Q: Which surface does the binder cover? The target is a PTS EIIA type-2 domain-containing protein from Aerococcus, and the binder is an 88-residue minibinder.

Target sequence: MSNYLDFYYYKYEGDSNKKLFFEKILNQLGSDYFSDDVLLQQELIEREDEGCSIIADGLAMPHIVSTSIVRNVVAVVSIPRSFSGWFQKMSVDTAIILLVKEDNKADELEEIQNIIKKLSIDKNCEFIRVANVEDIEELLMFRK

Starting binder: PPTEEERAIYRKNPNIFIDVVGHQNPDELIVVLSYMAGDDPEERERLAEAFRIPRRRRVLERAAREADRDPGIDPEAAALVRELVAAR

Backbone model:
């Protein structure tokens, strides 16, 4: 079980609009994780404009390191209706949002790196798109 | 040196490692970049392209300063970072 990274799971049923998507997810997380939700939403959109966040078929990993973030969190978002046009013509049905605070100690950063490494394995990406929340949490948050 | 399996993991999502690790820990970024690059000219070119984005460029330049400051950093990894800075 991670001591330095929180896990959240949501089901997004709204429109294929990144501004609304990030607004909804930040509202669901609440203010325990960040000090400025408007700025953080803007930073996430700007990051998406800089380059593609799709890491596997149907799966995006939006991420940001920001002074507005006060606790590290990974939010897995299921998108049952699919998000059309996440990047160019590509659609996703799952987004894994990684919010990282600015000041992390080595062991905190190690836990974040482990998430990225796990999501750099194709079988894990395939699994996350179809697994239940308990199995996703076990994959991402348990050490091994 | 990393196994080919470990190297493939880092090469799968290089931009996320750069964005997250590179921002916060220049020493670790230097290590991760050396793992990604290996002896492969094509991977070195991909890394150079990744660092054309200004935010990532600043991260690389900070790593280069750390490589110059800290004599404990592996010389071959430090040389790679300097090559990437020079590639623009």
């Amino acid at each position: 079980m991670s001591n330095y990274l929180d896990f959240y799971y949501y089901k997004y049923e709204g429109d294929s609009n990144k501004k609304l998507f990030f607004e909804k997810i930040l509202n669901q997380l609440g203010s325990d994780y960040f000090s400025d939700d408007v700025l953080l939403q803007q930073e996430l959109i700007e990051r998406e404009d800089e380059g593609c966040s799709i890491i596997a078929d149907g799966l995006a990993m939006p991420h940001i390191v920001s002074t507005s973030i006060v606790r590290n969190v990974v939010a897995v978002v299921s998108i049952p209706r699919s998000f059309s046009g996440w990047f160019q013509k590509m659609s996703v049905d799952t987004a894994i949002i990684l919010l990282v605070k600015e000041d992390n100690k080595a062991d905190e950063l190690e836990e974040i790196q482990n998430i990225i490494k796990k999501l750099s394995i194709d079988k894990n990406c395939e699994f996350i798109r179809v697994a239940n929340v308990e199995d996703i949490e076990e994959l991402l948050m348990f050490r091994k | 040196p990393p196994t080919e399996e470990e190297r493939a993991i880092y090469r799968k999502n290089p931009n996320i490692f750069i964005d997250v690790v590179g921002h916060q820990n220049p020493d670790e970024l230097i290590v991760v970049l050396s793992y990604m690059a290996g002896d492969d000219p094509e991977e070195r070119e991909r890394l150079a392209e990744a660092f054309r984005i200004p935010r990532r460029r600043r991260v690389l330049e900070r790593a280069a300063r750390e490589a110059d400051r800290d004599p404990g950093i592996d010389p071959e990894a430090a040389a790679l970072v300097r090559e990437l800075v020079a590639a623009r």

A: It covers the target helix bearing Q113, I116 and K117, neighbouring strand residues H63 and V65, and a polar rim including R47, E50 and E102. The binder mainly uses its first two helices and adjoining loops. All structures and binding effects here come from computer models, with nothing measured. Each candidate makes replacements in the incumbent, the best binder so far, and is compared with it.

Q: What does I9->L + N25->H do?

A: Predicted binding is much weaker. In helix 1, binder I9 rests against target K117 and I121, whereas leucine meets S120 instead. Loop residue H25 sits closer against target L109, but binder Y10 and F17 lose contacts with target K117. Either replacement could be responsible.

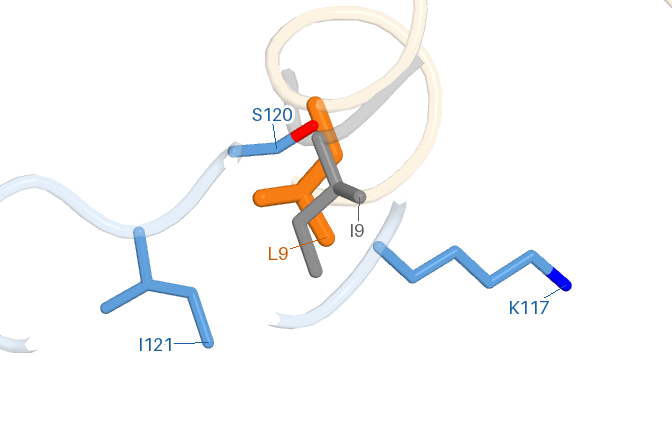
I9->L near target K117, S120 and I121, with the old side chain gray, the new one orange and target residues blue. Only one of the repeated predictions is pictured each time, with dashes for its possible hydrogen bonds; the text follows the consensus of the predictions, so the two can differ.

Q: And I9->W?

A: It is expected to hurt badly. Tryptophan reaches target I55, I116, L119 and S120 and hydrogen-bonds to the L119 backbone, but leaves K117 and I121. Binder Y10 also loses K117, suggesting that the large ring is accommodated at its neighbours' expense.

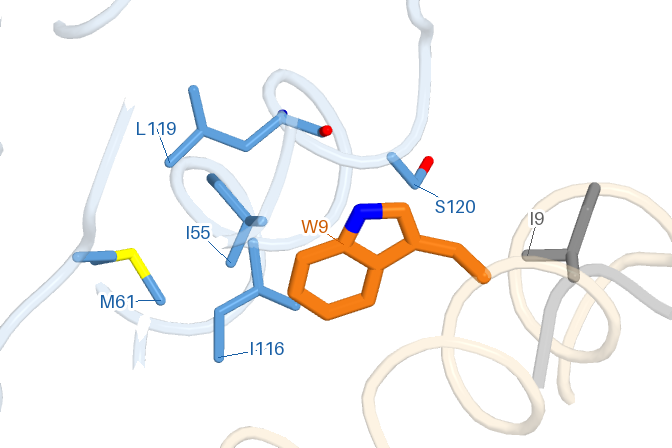
I9->W with target I55, I116, L119 and S120, the old binder overlaid on the new pose.

Q: How about E28->D, in helix 3?

A: That is predicted to be neutral, so the incumbent stays. Glutamate only grazes target Q113, and aspartate grazes Q113 and L109. Shortening such a loosely engaged side chain probably costs little.

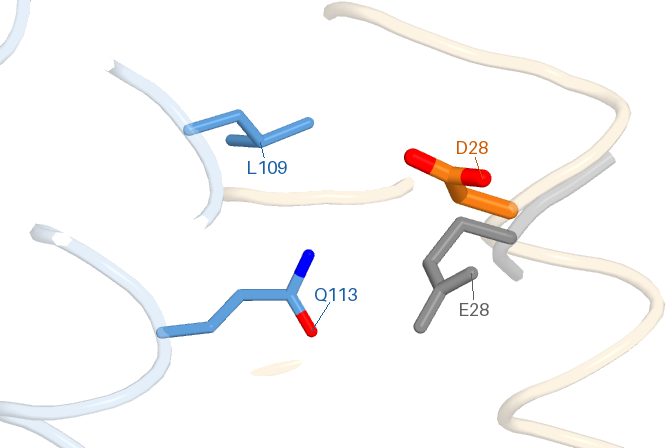
E28->D beside target L109 and Q113.

Q: What happens with I16->W, in helix 2?

A: Predicted binding falls sharply. Both side chains lie against target M61, H63 and I116, but with tryptophan, binder I9 loses target I121 and binder Y10 loses target K117. The extra bulk may prop helix 1 out of place.

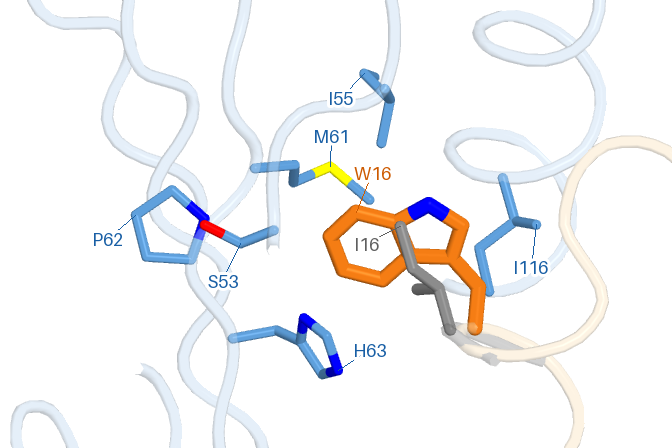
I16->W among target I55, M61, H63 and I116.

Q: And V21->F, in the same helix?

A: It is predicted to be strongly deleterious. Valine touches target Q113, and phenylalanine adds I116. However, binder I9 parts from target I121 and binder Q24 from target V65, so the ring seems to disturb the fit on both sides.

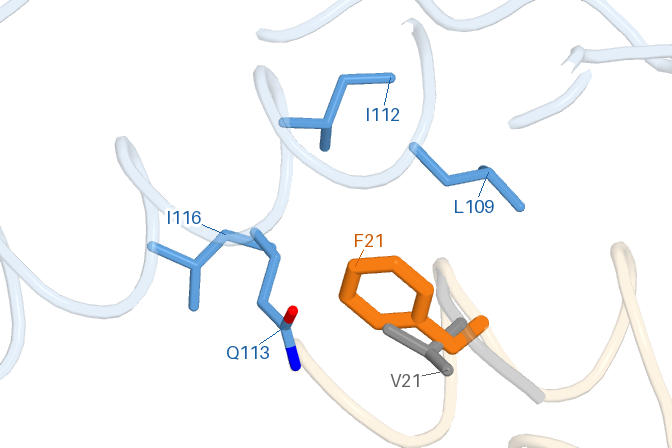
V21->F near target Q113 and I116.

Q: What about its neighbour, V20->R?

A: Predicted binding is far weaker. Valine sits against target I116, while the arginine version cannot be placed reliably. A long, charged side chain plausibly suits this hydrophobic spot poorly.

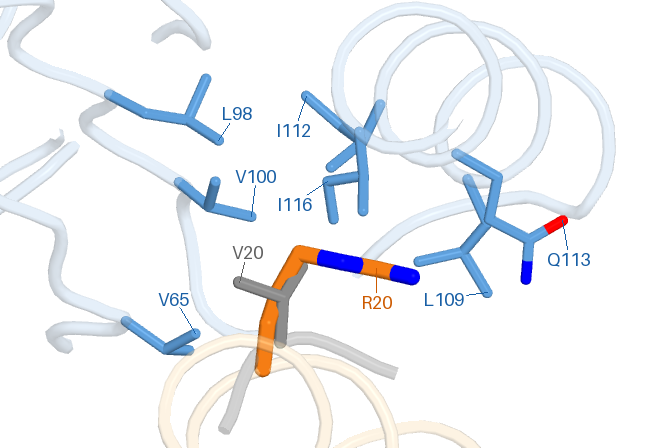
V20->R with target V65, L98, V100 and I116.

Q: How does I9->M + E28->D fare?

A: The pair is expected to hurt considerably. Methionine trades target K117 and I121 for S120, as leucine does, and D28 makes no lasting contact. Since E28->D alone is predicted to be neutral, methionine is the likelier cause.

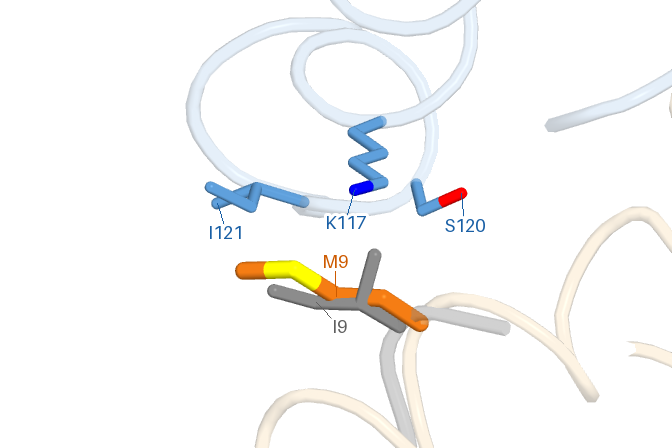
I9->M near target K117, S120 and I121.

Q: What of Q24->D + V31->R?

A: Predicted binding is stronger, and this candidate becomes the incumbent. In the loop after helix 2, glutamine touches target V65 and L109 and hydrogen-bonds to N104 and the K101 backbone. Aspartate gives these up and lies near the like-charged target E102 and D103. Position 31, in helix 3, stays off the target either way. Binder E28 gains contact with target L109 and a hydrogen bond to Q113, which may compensate, but neither replacement can be credited alone.

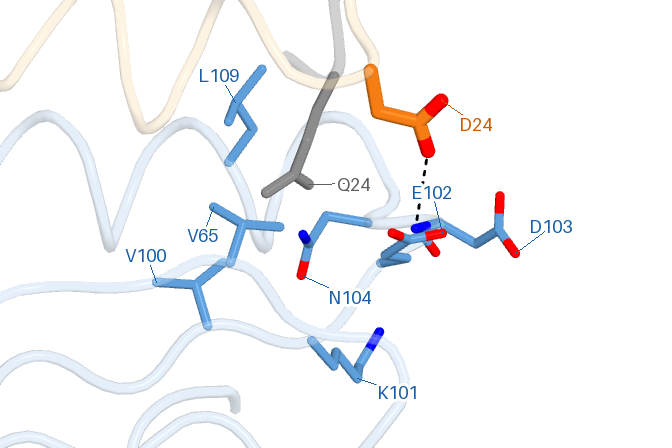
Q24->D near target V65, K101, E102, D103 and N104.

Q: What does I9->V do on that background?

A: It is predicted to be neutral and is not kept. Valine loses target I121 but holds K117, unlike leucine, methionine or tryptophan. Branching close to the backbone, shared with isoleucine, may be what fits here.

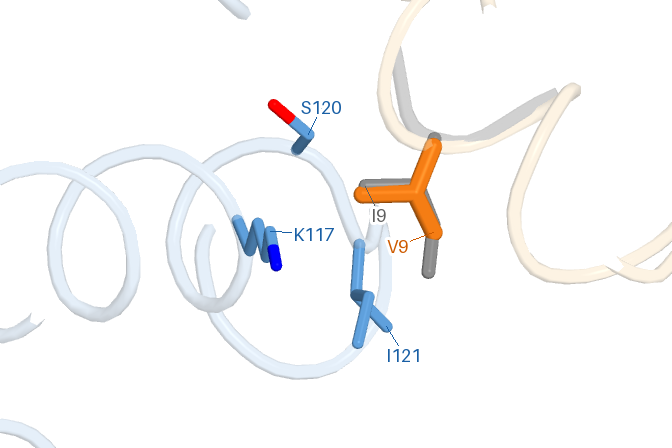
I9->V near target K117, S120 and I121.

Q: And D24->I + R55->L?

A: Together they are expected to hurt greatly. Isoleucine leaves the acidic loop for target V65, V100 and I112. In helix 5, leucine still touches target E50 but cannot form arginine's salt bridge. Binder R58 and R62 gain salt bridges to target E50 and E102, yet binder Y10 loses target K117 and binder N13 loses target I55. The new contacts apparently fail to offset these losses.

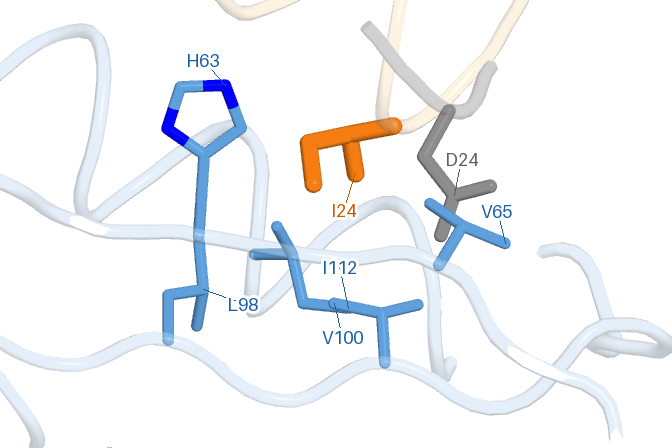
D24->I with target V65, V100 and I112, the old binder overlaid on the new pose.

Q: What about reversing a charge with E28->R?

A: Much weaker binding is predicted. Arginine keeps the hydrogen bond to target Q113 but loses L109, and the binder shifts. Binder E5 gains a salt bridge to target K117, while binder Y10 loses that residue and binder I9 loses target I121. The shift probably outweighs the preserved bond.

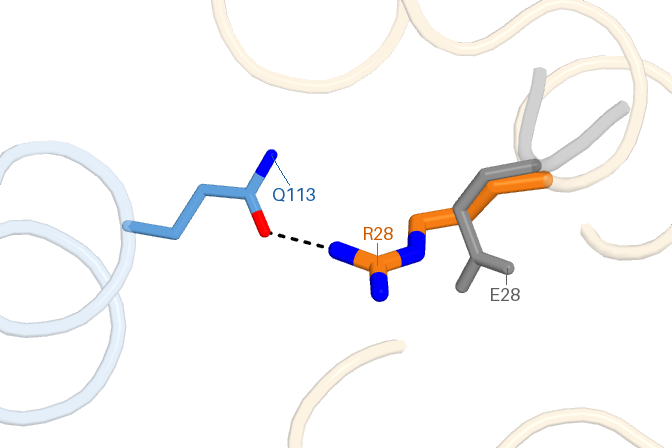
E28->R with target Q113, the old binder overlaid on the new pose.

Q: How does N15->Q, in helix 2, turn out?

A: It is predicted to be beneficial and joins the incumbent. Asparagine has no persistent contact, glutamine just brushes target H63, and binder F17 gains target Q113. These small differences hardly explain the gain, though glutamine's greater preference for helices may contribute.

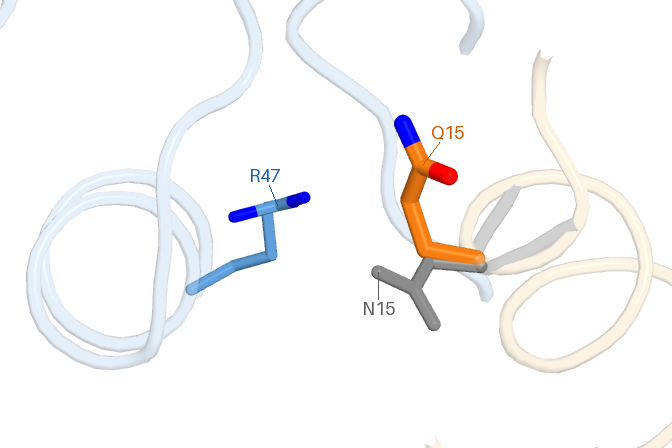
N15->Q with target R47.

Q: What follows from E28->Y + I53->Y?

A: Predicted binding drops steeply. Y28 loses glutamate's contact with target L109 and its hydrogen bond to Q113. Loop position 53 touches target E50 with either side chain. That points toward position 28, although the effects are not separated.

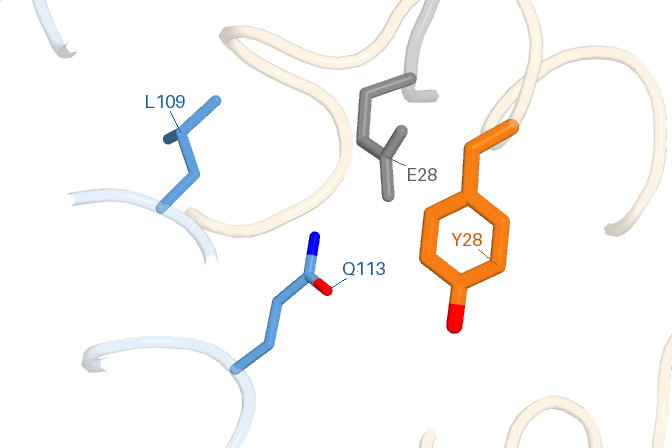
E28->Y near target L109 and Q113.

Q: And D24->Q + R31->V, restoring the starting residues?

A: This is expected to hurt, so D24 and R31 stay. Glutamine regains target V65, N104 and the K101 backbone, replacing aspartate's contact with E102 and hydrogen bond to the D103 backbone. Position 31 remains out of contact. Binder F17 loses target Q113 and binder V20 loses target H63 and V100, suggesting that the D24 and R31 pair helps seat helix 2.

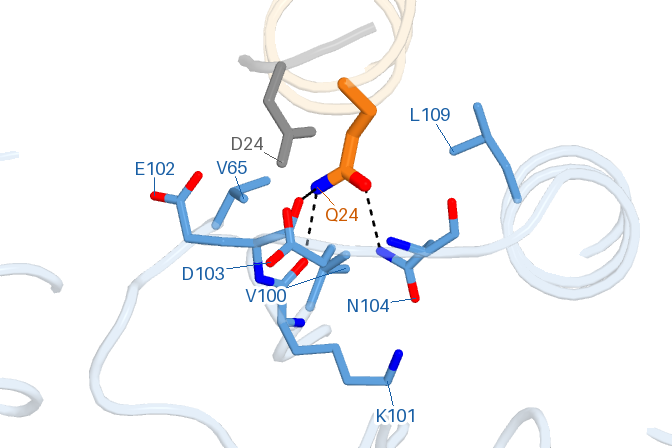
D24->Q near target V65, K101, E102, D103 and N104.

Q: What about K12->E + D24->W?

A: They are predicted to be severely deleterious, and no dependable binding arrangement emerges. In helix 1, lysine touches target S120 and forms a salt bridge with D122, which glutamate would likely repel. Tryptophan could also crowd the loop where aspartate meets target E102 and D103.

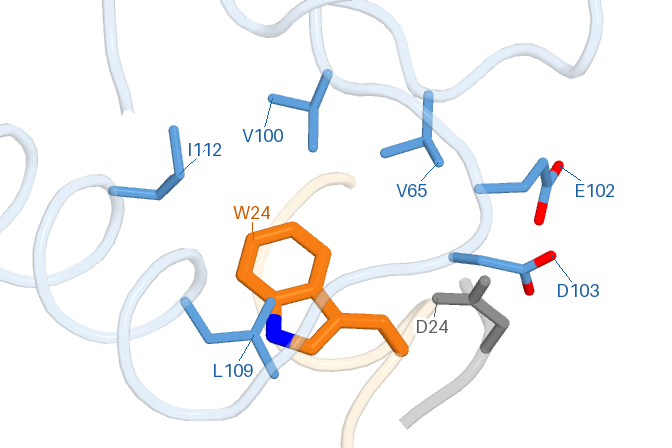
D24->W near target V65, V100, E102 and D103.

Q: And Y10->E + H23->Y?

A: Predicted binding is far weaker, with the binder's placement uncertain. In the incumbent, Y10 in helix 1 lies along target K117 and hydrogen-bonds to it, while loop residue H23 touches target V65 and hydrogen-bonds to E102. Glutamate lacks the ring and tyrosine alters histidine's bonding geometry, so either could matter.

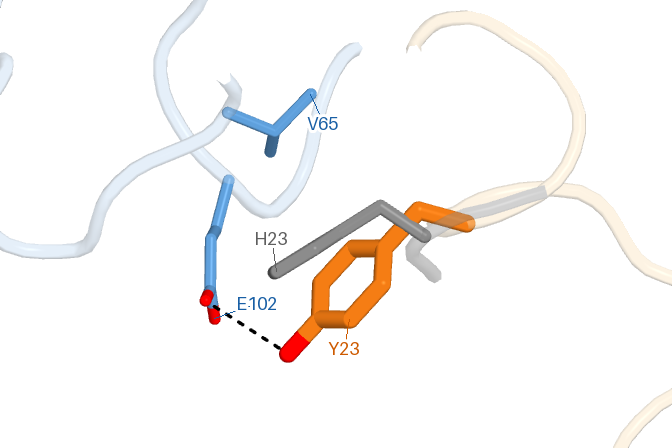
H23->Y beside target V65 and E102.

Q: How does I16->V + R55->K compare?

A: Little change in binding is predicted, and the incumbent stands. Valine keeps target M61, H63 and I116, and lysine keeps the salt bridge to target E50, though it nestles against it less. Binder D19 loses its salt bridge to target R47, apparently at little cost.

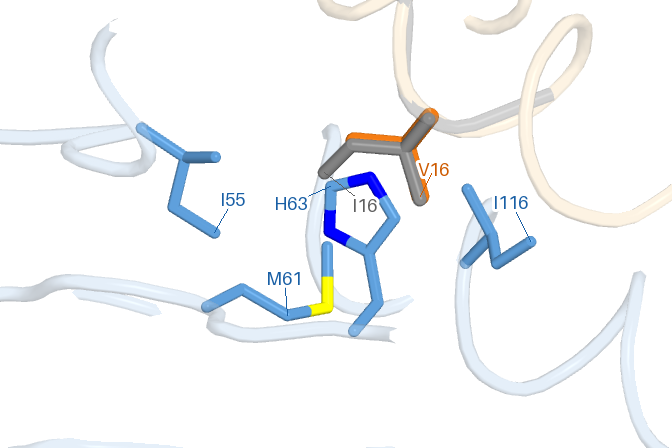
I16->V, paired with R55->K, among target I55, M61, H63 and I116.

Q: And I16->V alone?

A: It is predicted to be neutral and is not adopted. Target M61, H63 and I116 all remain in contact. This site seems to tolerate a slightly smaller hydrophobic side chain far better than tryptophan.

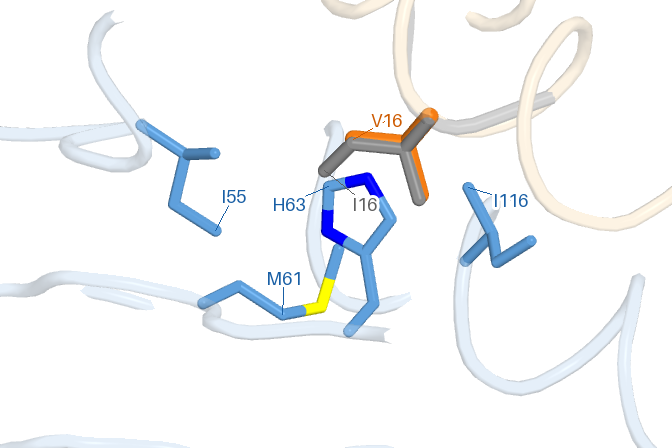
I16->V alone among target I55, M61, H63 and I116.

Q: What does N13->M + V21->H do?

A: It is expected to hurt substantially. In the loop after helix 1, asparagine touches target I55 and hydrogen-bonds to S120. Methionine keeps I55 and adds I116 but forfeits that bond. H21 adds a hydrogen bond to target Q113, yet binder I9 loses target I121 and binder Y10 loses target K117. Either larger side chain might unsettle helix 1.

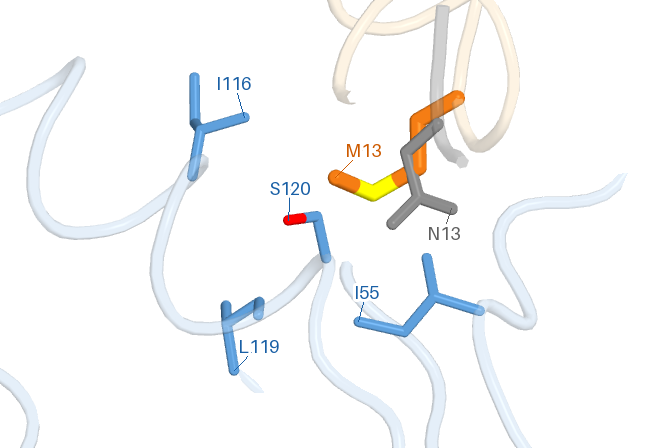
N13->M near target I55, I116, L119 and S120.

Q: Which design comes out best overall?

A: The one carrying N15->Q + Q24->D + V31->R. Its predicted binding is much stronger than the starting binder's, and its interface is modelled with confidence.

Final binder: PPTEEERAIYRKNPQIFIDVVGHDNPDELIRVLSYMAGDDPEERERLAEAFRIPRRRRVLERAAREADRDPGIDPEAAALVRELVAAR

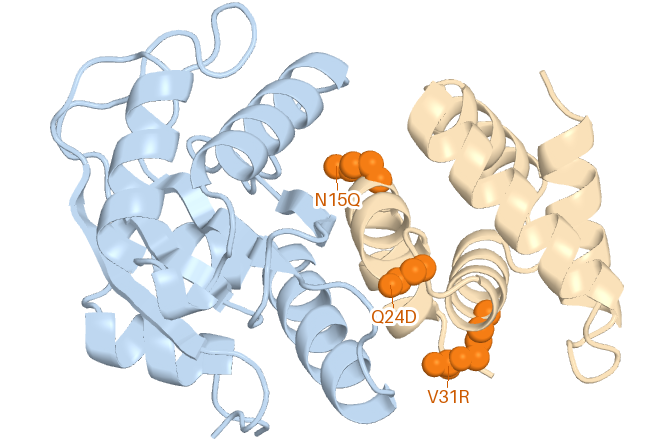
The final complex, with the target pale blue, the binder pale orange and side chains that differ from the start as orange spheres.

Q: So what does this target want from a binder?

A: The predictions favor compact hydrophobic side chains at binder positions 16, 20 and 21, along target M61, H63, I116 and Q113, with F17 beside them. They favor isoleucine or valine at 9, with binder Y10 held against target K117, a contact lost in many of the poorest candidates.

Around that centre, the favored design is polar. Binder K12 and N13 meet target D122 and S120, binder D19 meets target H63, and binder H23 and E28 hydrogen-bond to target E102 and Q113. Arginine or lysine at binder 55 pairs with target E50. Glutamine is preferred to asparagine at 15, and D24 is favored together with R31.

The predictions argue against large rings at 9, 16 or 21, arginine at 20 or 28, and any new contact gained by dislodging helix 1.